The target is the oxidoreductase molybdopterin-binding domain protein of an unclassified Bacteriovorax.

Target sequence (residues cited without a prefix): MKGIFTILLALVFISNANARVPRQKIHLVGNYDKSIKSSFKVDFLNKYKLKKIKIRDPYQDNNFYEFEGLSLADIFNYFGPKAKSLDVVAINLYKINFKRNHPRAKKTFFVFKENGKFINVDKMGPMRIVRDYQGIIKDTDLALEGVEWVWMIKELRFE

Starting antibody Fv (heavy chain H: and light chain L:, each numbered sequentially): VH: QVKLVESGGGVVQPGRSLRLSCEASGFTFLIFNDHWVRQAPGKGLEWVAVIARNTDLTYYADSVKGRFTISRDNSKNTVFMQMDSLRAEDTAVYYCHRLYYSPRKNLFYWGQGTLVTVSS VL: DIQMTQSPSTLSASVGDRVTITCRASQFISSFLAWYQQKPGKAPKLLIYKASTLESGVPSRFSGSGSETHFTLTISSLQPDDVATYYCQEYLILPHTFGQGTKVEIK

This is the structural model for those sequences.
Amino acid sequence: MKGIFTILLALVFISNANARVPRQKIHLVGNYDKSIKSSFKVDFLNKYKLKKIKIRDPYQDNNFYEFEGLSLADIFNYFGPKAKSLDVVAINLYKINFKRNHPRAKKTFFVFKENGKFINVDKMGPMRIVRDYQGIIKDTDLALEGVEWVWMIKELRFE
Amino acid sequence: QVKLVESGGGVVQPGRSLRLSCEASGFTFLIFNDHWVRQAPGKGLEWVAVIARNTDLTYYADSVKGRFTISRDNSKNTVFMQMDSLRAEDTAVYYCHRLYYSPRKNLFYWGQGTLVTVSS
Amino acid sequence: DIQMTQSPSTLSASVGDRVTITCRASQFISSFLAWYQQKPGKAPKLLIYKASTLESGVPSRFSGSGSETHFTLTISSLQPDDVATYYCQEYLILPHTFGQGTKVEIK
């Protein structure tokens, strides 16, 4: 009975979208709103008005996924309201800079859930950038279109 | 698939320069990080440098920082390493290494290596 | 920087023996660990990636296990062709550090 019950419980637990929060923290550095903790796990973001977006992910065989998170515009407004730019730094030190007036600020999303589940580091979490695309991005176009798709975000550096 | 061929190795005196090239061939549509890894005679593998994801972002091992410069020419599918102020301890086989990882794929490619000998 | 500590440095075993090599990371690397085999005068050959996934064409006697910071490469039945030096490498955090290597010999 224990073996069958354990297997069933594990399957139910695996299907629970919010059961496990990634241990890795996001760090805020520089000119951010100091009323916010300088580091947090991604479930902290549930306090904000989140956006759910259905995106075809070119890095996952152009399949559709429902992502949940904040737009780049929201990131500036909530965390760096006085900042003019943001460096997004990944675990592997990959870095990209966004200006506050970035033309795609409302279509660039910092996401921490995929199909209702937290994104583990093995799936390039705890936070990724995705862009709102409705069509197929060919693999041959990823060299240019993929530059802003940051994975495994570790730090948000506001200036 | 992707084939990596290094060139530019040779024998040089200390204080001189060399430029290594790594030419990739075959069909490829993925954005690879391009690495250099070296191995001194009778020693282990040492990571040297990377150029990331079609950007100018680079990172270097402390042992080569300020002396080596990695660069990329995407039109030629070629990665370069300019090695200045060479020292005897830079003597090694230099490997070009391409790495791609994503939520679904991990792809590793290695060249055959090119020997750099720094001696008087 | 992450330190990758391999043990043992040298291993001598008989044909048919079970061989175990360990690799420890100084920091969390999840499962982003690769194992390589290298023979003299050759480039490293990938055996295992993502800690436990066997690369195509690699004999099934090779296996990998572990996650987070502690990893193991196992050769279930050592063969003469397995005489080589073995390296682990983390590939999550730059610099992508190699272990110092394990030389495997046959008695």

All structures and binding outcomes here come from computation, and none from experiment.

## Candidate 1

The change L:p.Phe32Tyr, in CDR-L1, is expected to hurt relative to the starting design. The ring still lies against the target's Val121, Asp122, Met124 and Met152, and tyrosine adds hydrogen bonds to the backbone of Val121 and Asp122. However, L:Ser30 loses its hydrogen bond to Asp122 and L:Leu92 leaves Ile91, which may outweigh the gain.

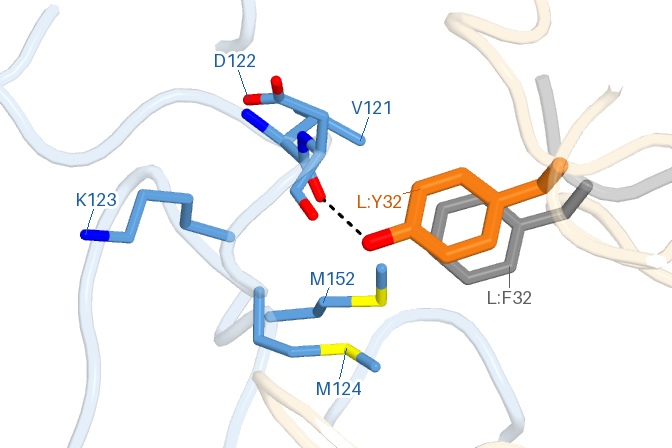
L:p.Phe32Tyr is shown with the old side chain gray, the new one orange, and target residues Val121, Asp122, Met124 and Met152 blue. Here and below, any dashes link polar atoms that lie close in one sampled model; only those that persist from model to model count as bonds in the text.

## Candidate 2

Combining H:p.Asn33Tyr in CDR-H1, H:p.Tyr101Gly in CDR-H3 and L:p.Leu92Ile in CDR-L3 has a strongly negative predicted effect. Beforehand, H:Asn33 grazes Asn92, H:Tyr101 covers Met124 and Met152, and L:Leu92 meets Ile91 and Met152. Stripping a ring off the methionines could be costly, but the new complex cannot be modelled reliably and no single change can be blamed.

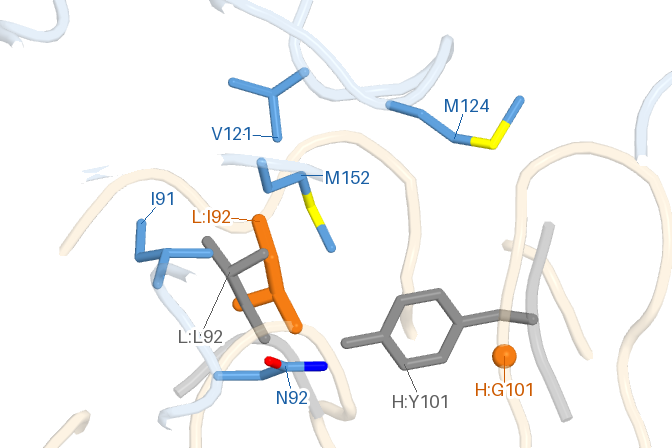
L:p.Leu92Ile and H:p.Tyr101Gly appear with the target's Ile91, Met124 and Met152.

## Candidate 3

With H:p.Phe29Tyr in CDR-H1, predicted binding is about the same. Either ring rests on the helical residues Asp139 and Thr140, and the hydroxyl appears to add nothing. Phenylalanine stays.

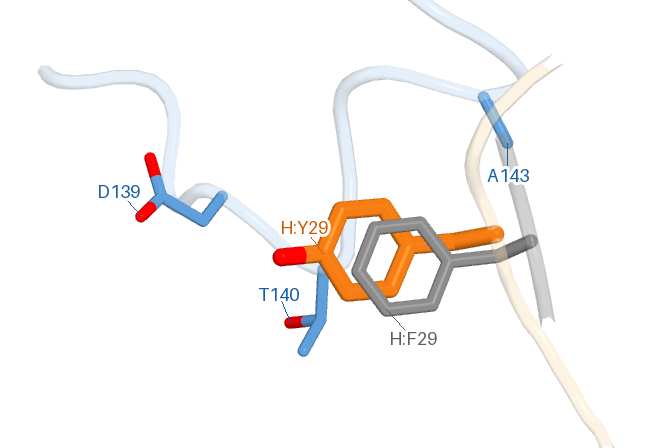
H:p.Phe29Tyr is seen beside Asp139, Thr140 and Ala143, with the old binder superposed on the new pose.

## Candidate 4

A design carrying H:p.Arg104Phe in CDR-H3 is predicted to bind more weakly. A salt bridge to Asp61 gives way to packing against Gln60. This polar target loop probably suits a nonpolar ring poorly, and the starting design stands.

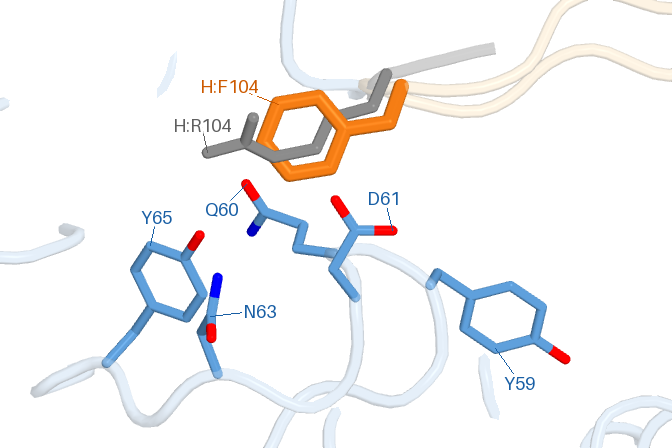
H:p.Arg104Phe is drawn with Tyr59, Gln60, Asp61 and Tyr65.

## Candidate 5

In CDR-L1, L:p.Ser30Ala is expected to help. The serine's hydrogen bond to Asp122 goes, but alanine settles against Val121 and neighbouring L:Ser31 now bonds to Asp122. The loop seems to gain a hydrophobic contact while keeping the aspartate satisfied. This becomes the best design so far.

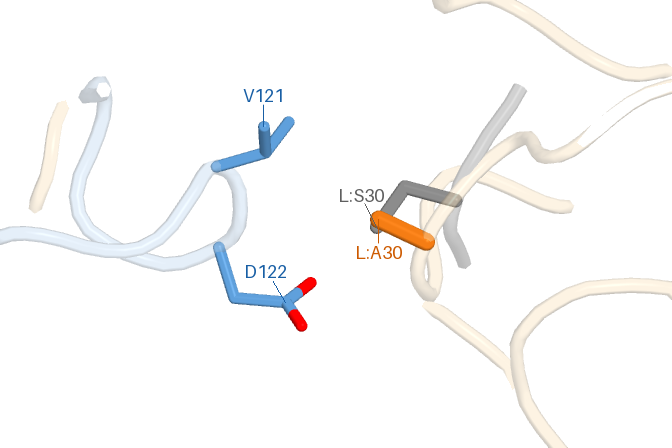
L:p.Ser30Ala is shown next to Val121 and Asp122.

## Candidate 6

Together, H:p.Asn54Asp in CDR-H2 and H:p.Ser102Val and H:p.Arg104Leu in CDR-H3 are expected to hurt badly. In the best design so far, H:Asn54 brushes Tyr94 and Val147, H:Ser102 sits against Trp151, and H:Arg104 contacts Gln60 and forms a salt bridge with Asp61. Leucine cannot keep that bridge, but without a trustworthy model of the new complex the cause remains open. All three changes are dropped.

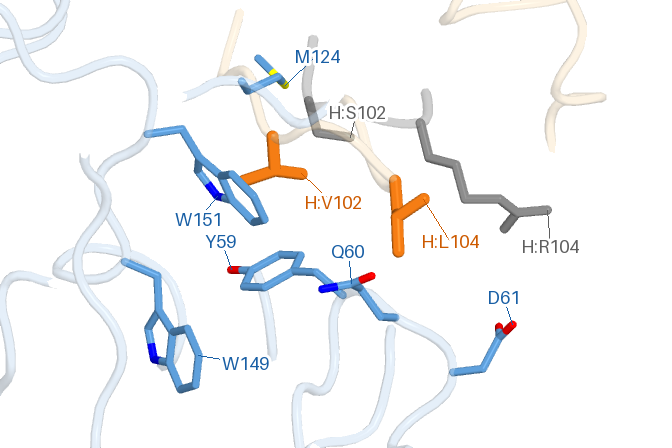
H:p.Arg104Leu and H:p.Ser102Val appear with Gln60, Asp61, Met124 and Trp151.

## Candidate 7

L:p.Phe32Tyr returns, now alongside L:Ala30, and the predicted effect is again negative. Tyrosine preserves the ring's packing and hydrogen-bonds to the Val121 backbone, while L:Ala30 and L:Leu92 both lose contact with Val121. As before, accommodating the hydroxyl seems to cost its neighbours, and the change is set aside.

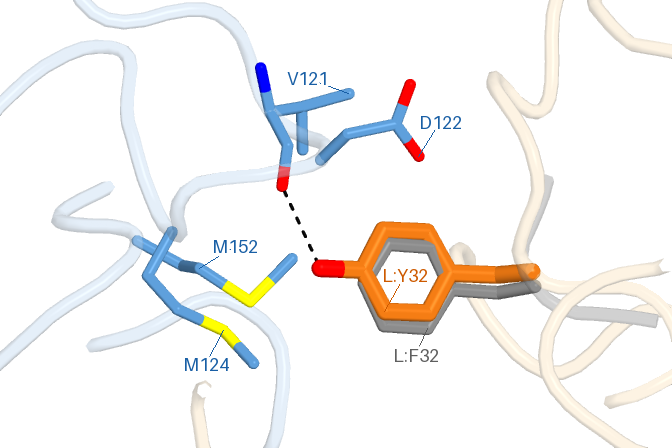
L:p.Phe32Tyr is drawn among Val121, Asp122, Met124 and Met152.

## Candidate 8

L:p.Leu94Asn, in CDR-L3, is expected to make little difference and is not kept. Leucine lies against Asn92 and Leu93, whereas asparagine only skims Asn92, and H:Leu57 also comes away from Lys95. These packing contacts apparently contribute little.

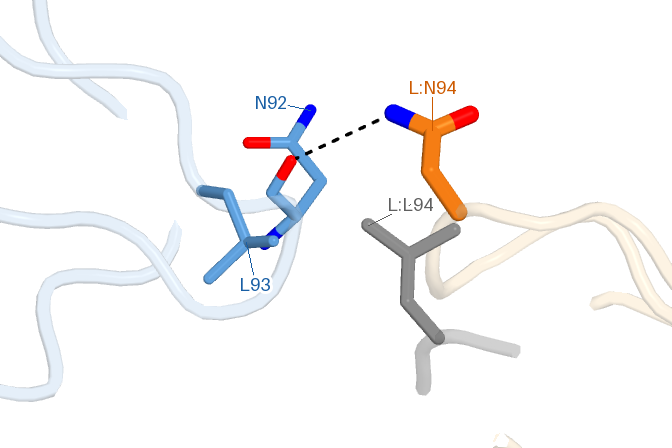
L:p.Leu94Asn is shown with Asn92 and Leu93 of the target.

## Candidate 9

For H:p.Ser102Gly in CDR-H3, the predicted effect is neutral. Serine's packing against Trp151 dwindles to glancing contact with Trp151 and Met124, and H:Phe29 loses Thr140. The serine side chain looks dispensable, though it remains in the design.

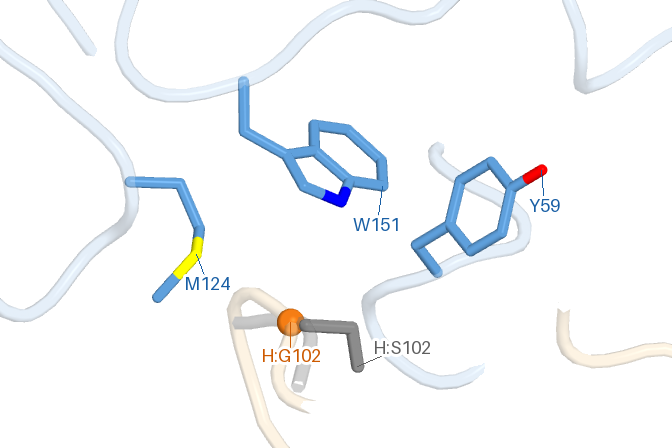
H:p.Ser102Gly appears near Tyr59, Met124 and Trp151.

## Candidate 10

With H:p.Leu57Glu in CDR-H2, the antibody is predicted to bind more tightly. Leucine leans on Leu93 and Lys95 in a target strand. Glutamate gives up Leu93 but stays against Lys95 and forms a salt bridge with it, while H:Asn54 gains a hydrogen bond to that lysine's backbone. Matching the charge probably explains the gain, and the change is carried forward.

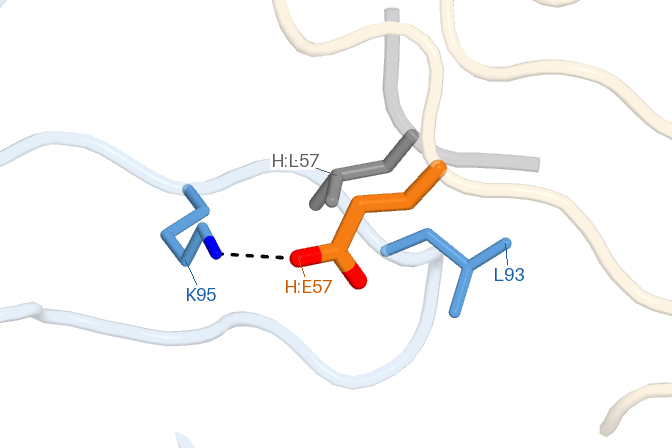
H:p.Leu57Glu is drawn beside Leu93 and Lys95.

## Candidate 11

L:p.Ile93Tyr in CDR-L3 leaves predicted binding essentially unchanged. Isoleucine hardly reaches the target's Ile91, while the longer tyrosine rests against it, and H:Ile31 picks up contact with Tyr94. The contacts do not explain why this extra packing brings no benefit. Isoleucine is retained.

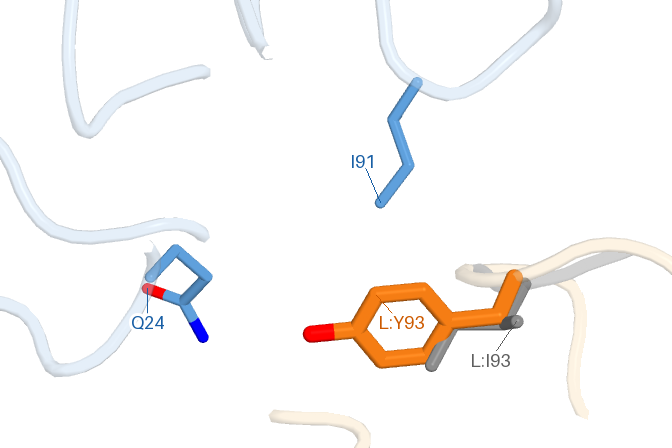
L:p.Ile93Tyr is shown with Gln24 and Ile91.

## Candidate 12

The CDR-H3 change H:p.Lys105Arg is expected neither to help nor to hurt. Both side chains form a salt bridge with Asp139, so they seem interchangeable. A new hydrogen bond between the backbones of H:Phe29 and Ala143 makes no evident difference, and lysine stays.

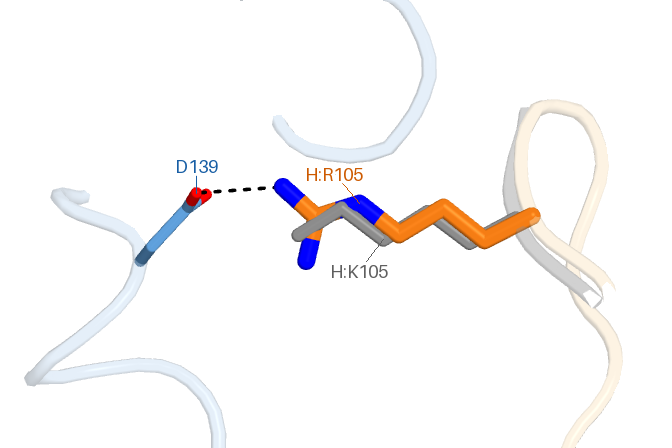
H:p.Lys105Arg appears alongside Asp139.

## Candidate 13

H:p.Arg104Gln, also in CDR-H3, has no appreciable predicted effect and is not adopted. Glutamine keeps the packing against Gln60 and loses the salt bridge to Asp61, much as phenylalanine does. Their different outcomes suggest that polarity matters more than charge here, although they are tested in different backgrounds.

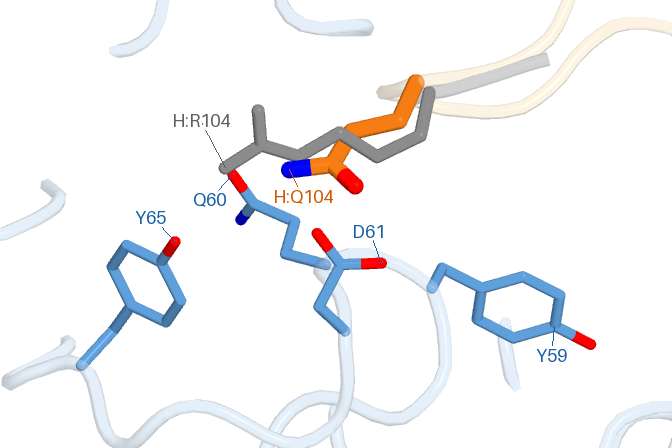
H:p.Arg104Gln is drawn with Tyr59, Gln60, Asp61 and Tyr65.

## Candidate 14

The predicted effect of H:p.Ile31Arg, in CDR-H1, is positive. Isoleucine only grazes Ala143. Arginine lies against Tyr94 and hydrogen-bonds both to it and to the backbone of Val147 and Trp149. Its length and donor-rich tip probably let it reach acceptors that isoleucine cannot use. This is now the best design so far.

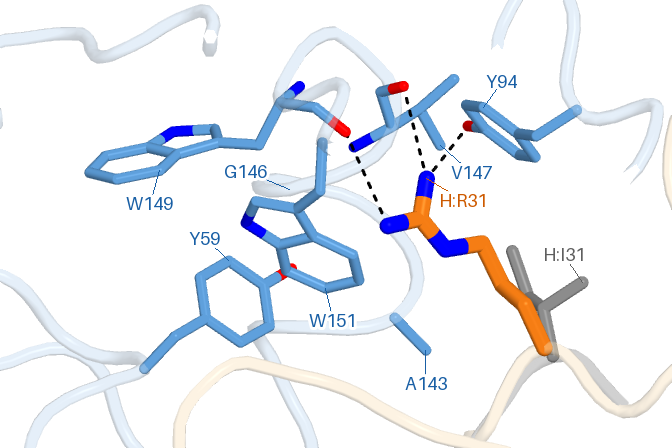
H:p.Ile31Arg is shown among Tyr94, Ala143, Val147 and Trp149.

## Candidate 15

Made together, H:p.Tyr101Met in CDR-H3, L:p.Phe32Tyr in CDR-L1 and L:p.Ile93Tyr in CDR-L3 are expected to help, and all are kept. H:Met101 holds on to Met124 but releases Met152. L:Tyr32 leaves Met124, lies against Val121, Asp122 and Met152, and hydrogen-bonds to the backbone of Val121 and Asp122. L:Tyr93 turns a marginal contact with Ile91 into packing.

On its own in earlier designs, L:Tyr32 is predicted to be unfavourable and L:Tyr93 neutral. Perhaps a flexible H:Met101 makes room for L:Tyr32 on the patch they share, but no candidate isolates that effect, so the credit belongs to the combination.

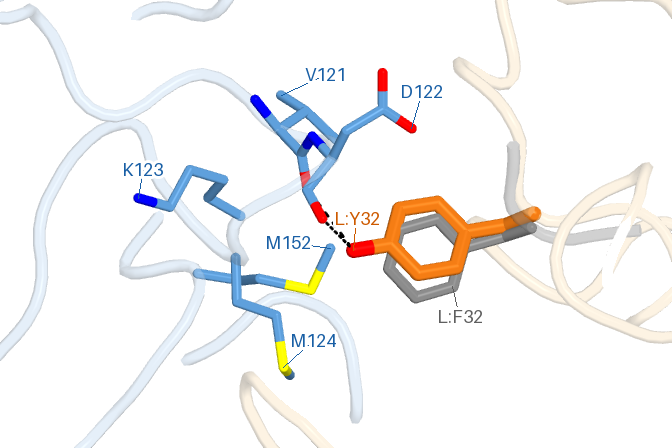
L:p.Phe32Tyr appears with Val121, Asp122, Lys123, Met124 and Met152.

## Candidate 16

With L:p.Phe28Asp in CDR-L1, binding is predicted to stay about level. Packing against Arg23 is exchanged for a salt bridge with the same residue, apparently an even trade. Phenylalanine remains.

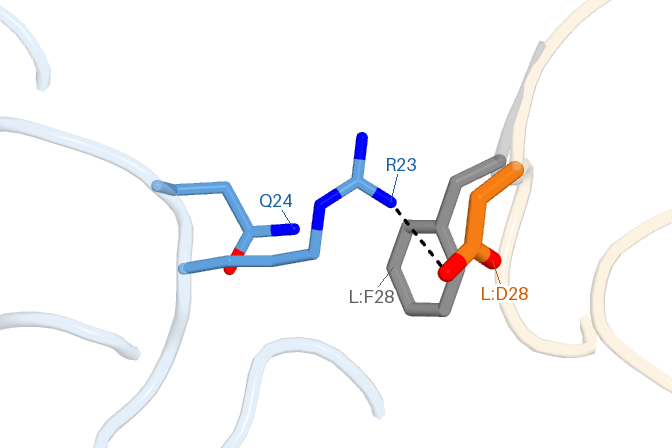
L:p.Phe28Asp is drawn beside Arg23 and Gln24.

## What the predictions favor

Candidate 15 is the best design overall and is predicted to bind far more tightly than the start, with a confidently modelled interface. It carries H:p.Ile31Arg, H:p.Leu57Glu, H:p.Tyr101Met, L:p.Ser30Ala, L:p.Phe32Tyr and L:p.Ile93Tyr.

Final sequence: VH: QVKLVESGGGVVQPGRSLRLSCEASGFTFLRFNDHWVRQAPGKGLEWVAVIARNTDETYYADSVKGRFTISRDNSKNTVFMQMDSLRAEDTAVYYCHRLYMSPRKNLFYWGQGTLVTVSS VL: DIQMTQSPSTLSASVGDRVTITCRASQFIASYLAWYQQKPGKAPKLLIYKASTLESGVPSRFSGSGSETHFTLTISSLQPDDVATYYCQEYLYLPHTFGQGTKVEIK

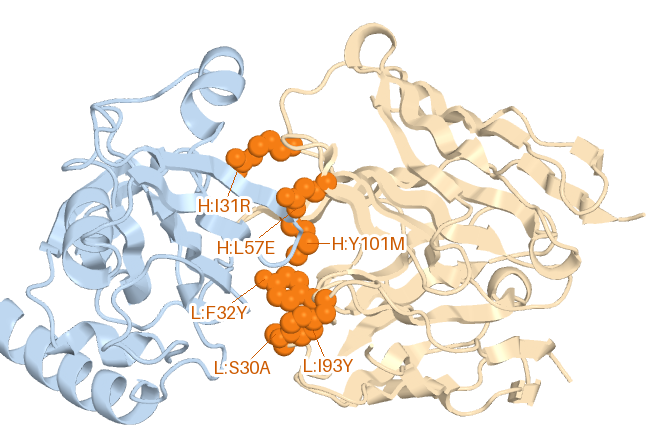
The whole final complex is shown with the target pale blue, the binder pale orange, and side chains that differ from the start as orange spheres.

On the heavy chain, the predictions favor a long hydrogen-bond donor, H:Arg31, reaching Tyr94 and the backbone around Val147 and Trp149, and an acid, H:Glu57, facing Lys95. On the light chain they favor a small nonpolar L:Ala30 against Val121, leaving Asp122 to L:Ser31. The hydrophobic surface of Ile91, Val121, Met124 and Met152 is best served by a flexible H:Met101 and aromatic L:Tyr32 and L:Tyr93, taken as a set.

There is latitude elsewhere. H:Phe29 tolerates tyrosine, H:Ser102 glycine, H:Arg104 glutamine, H:Lys105 arginine, L:Phe28 aspartate and L:Leu94 asparagine. The predictions argue against introducing L:Tyr32 alone and against a nonpolar ring in place of H:Arg104, where a long polar side chain seems to suit Gln60 and Asp61. Replacing H:Tyr101 with glycine or H:Arg104 with leucine also deserves caution, though each is seen only in combination with other changes.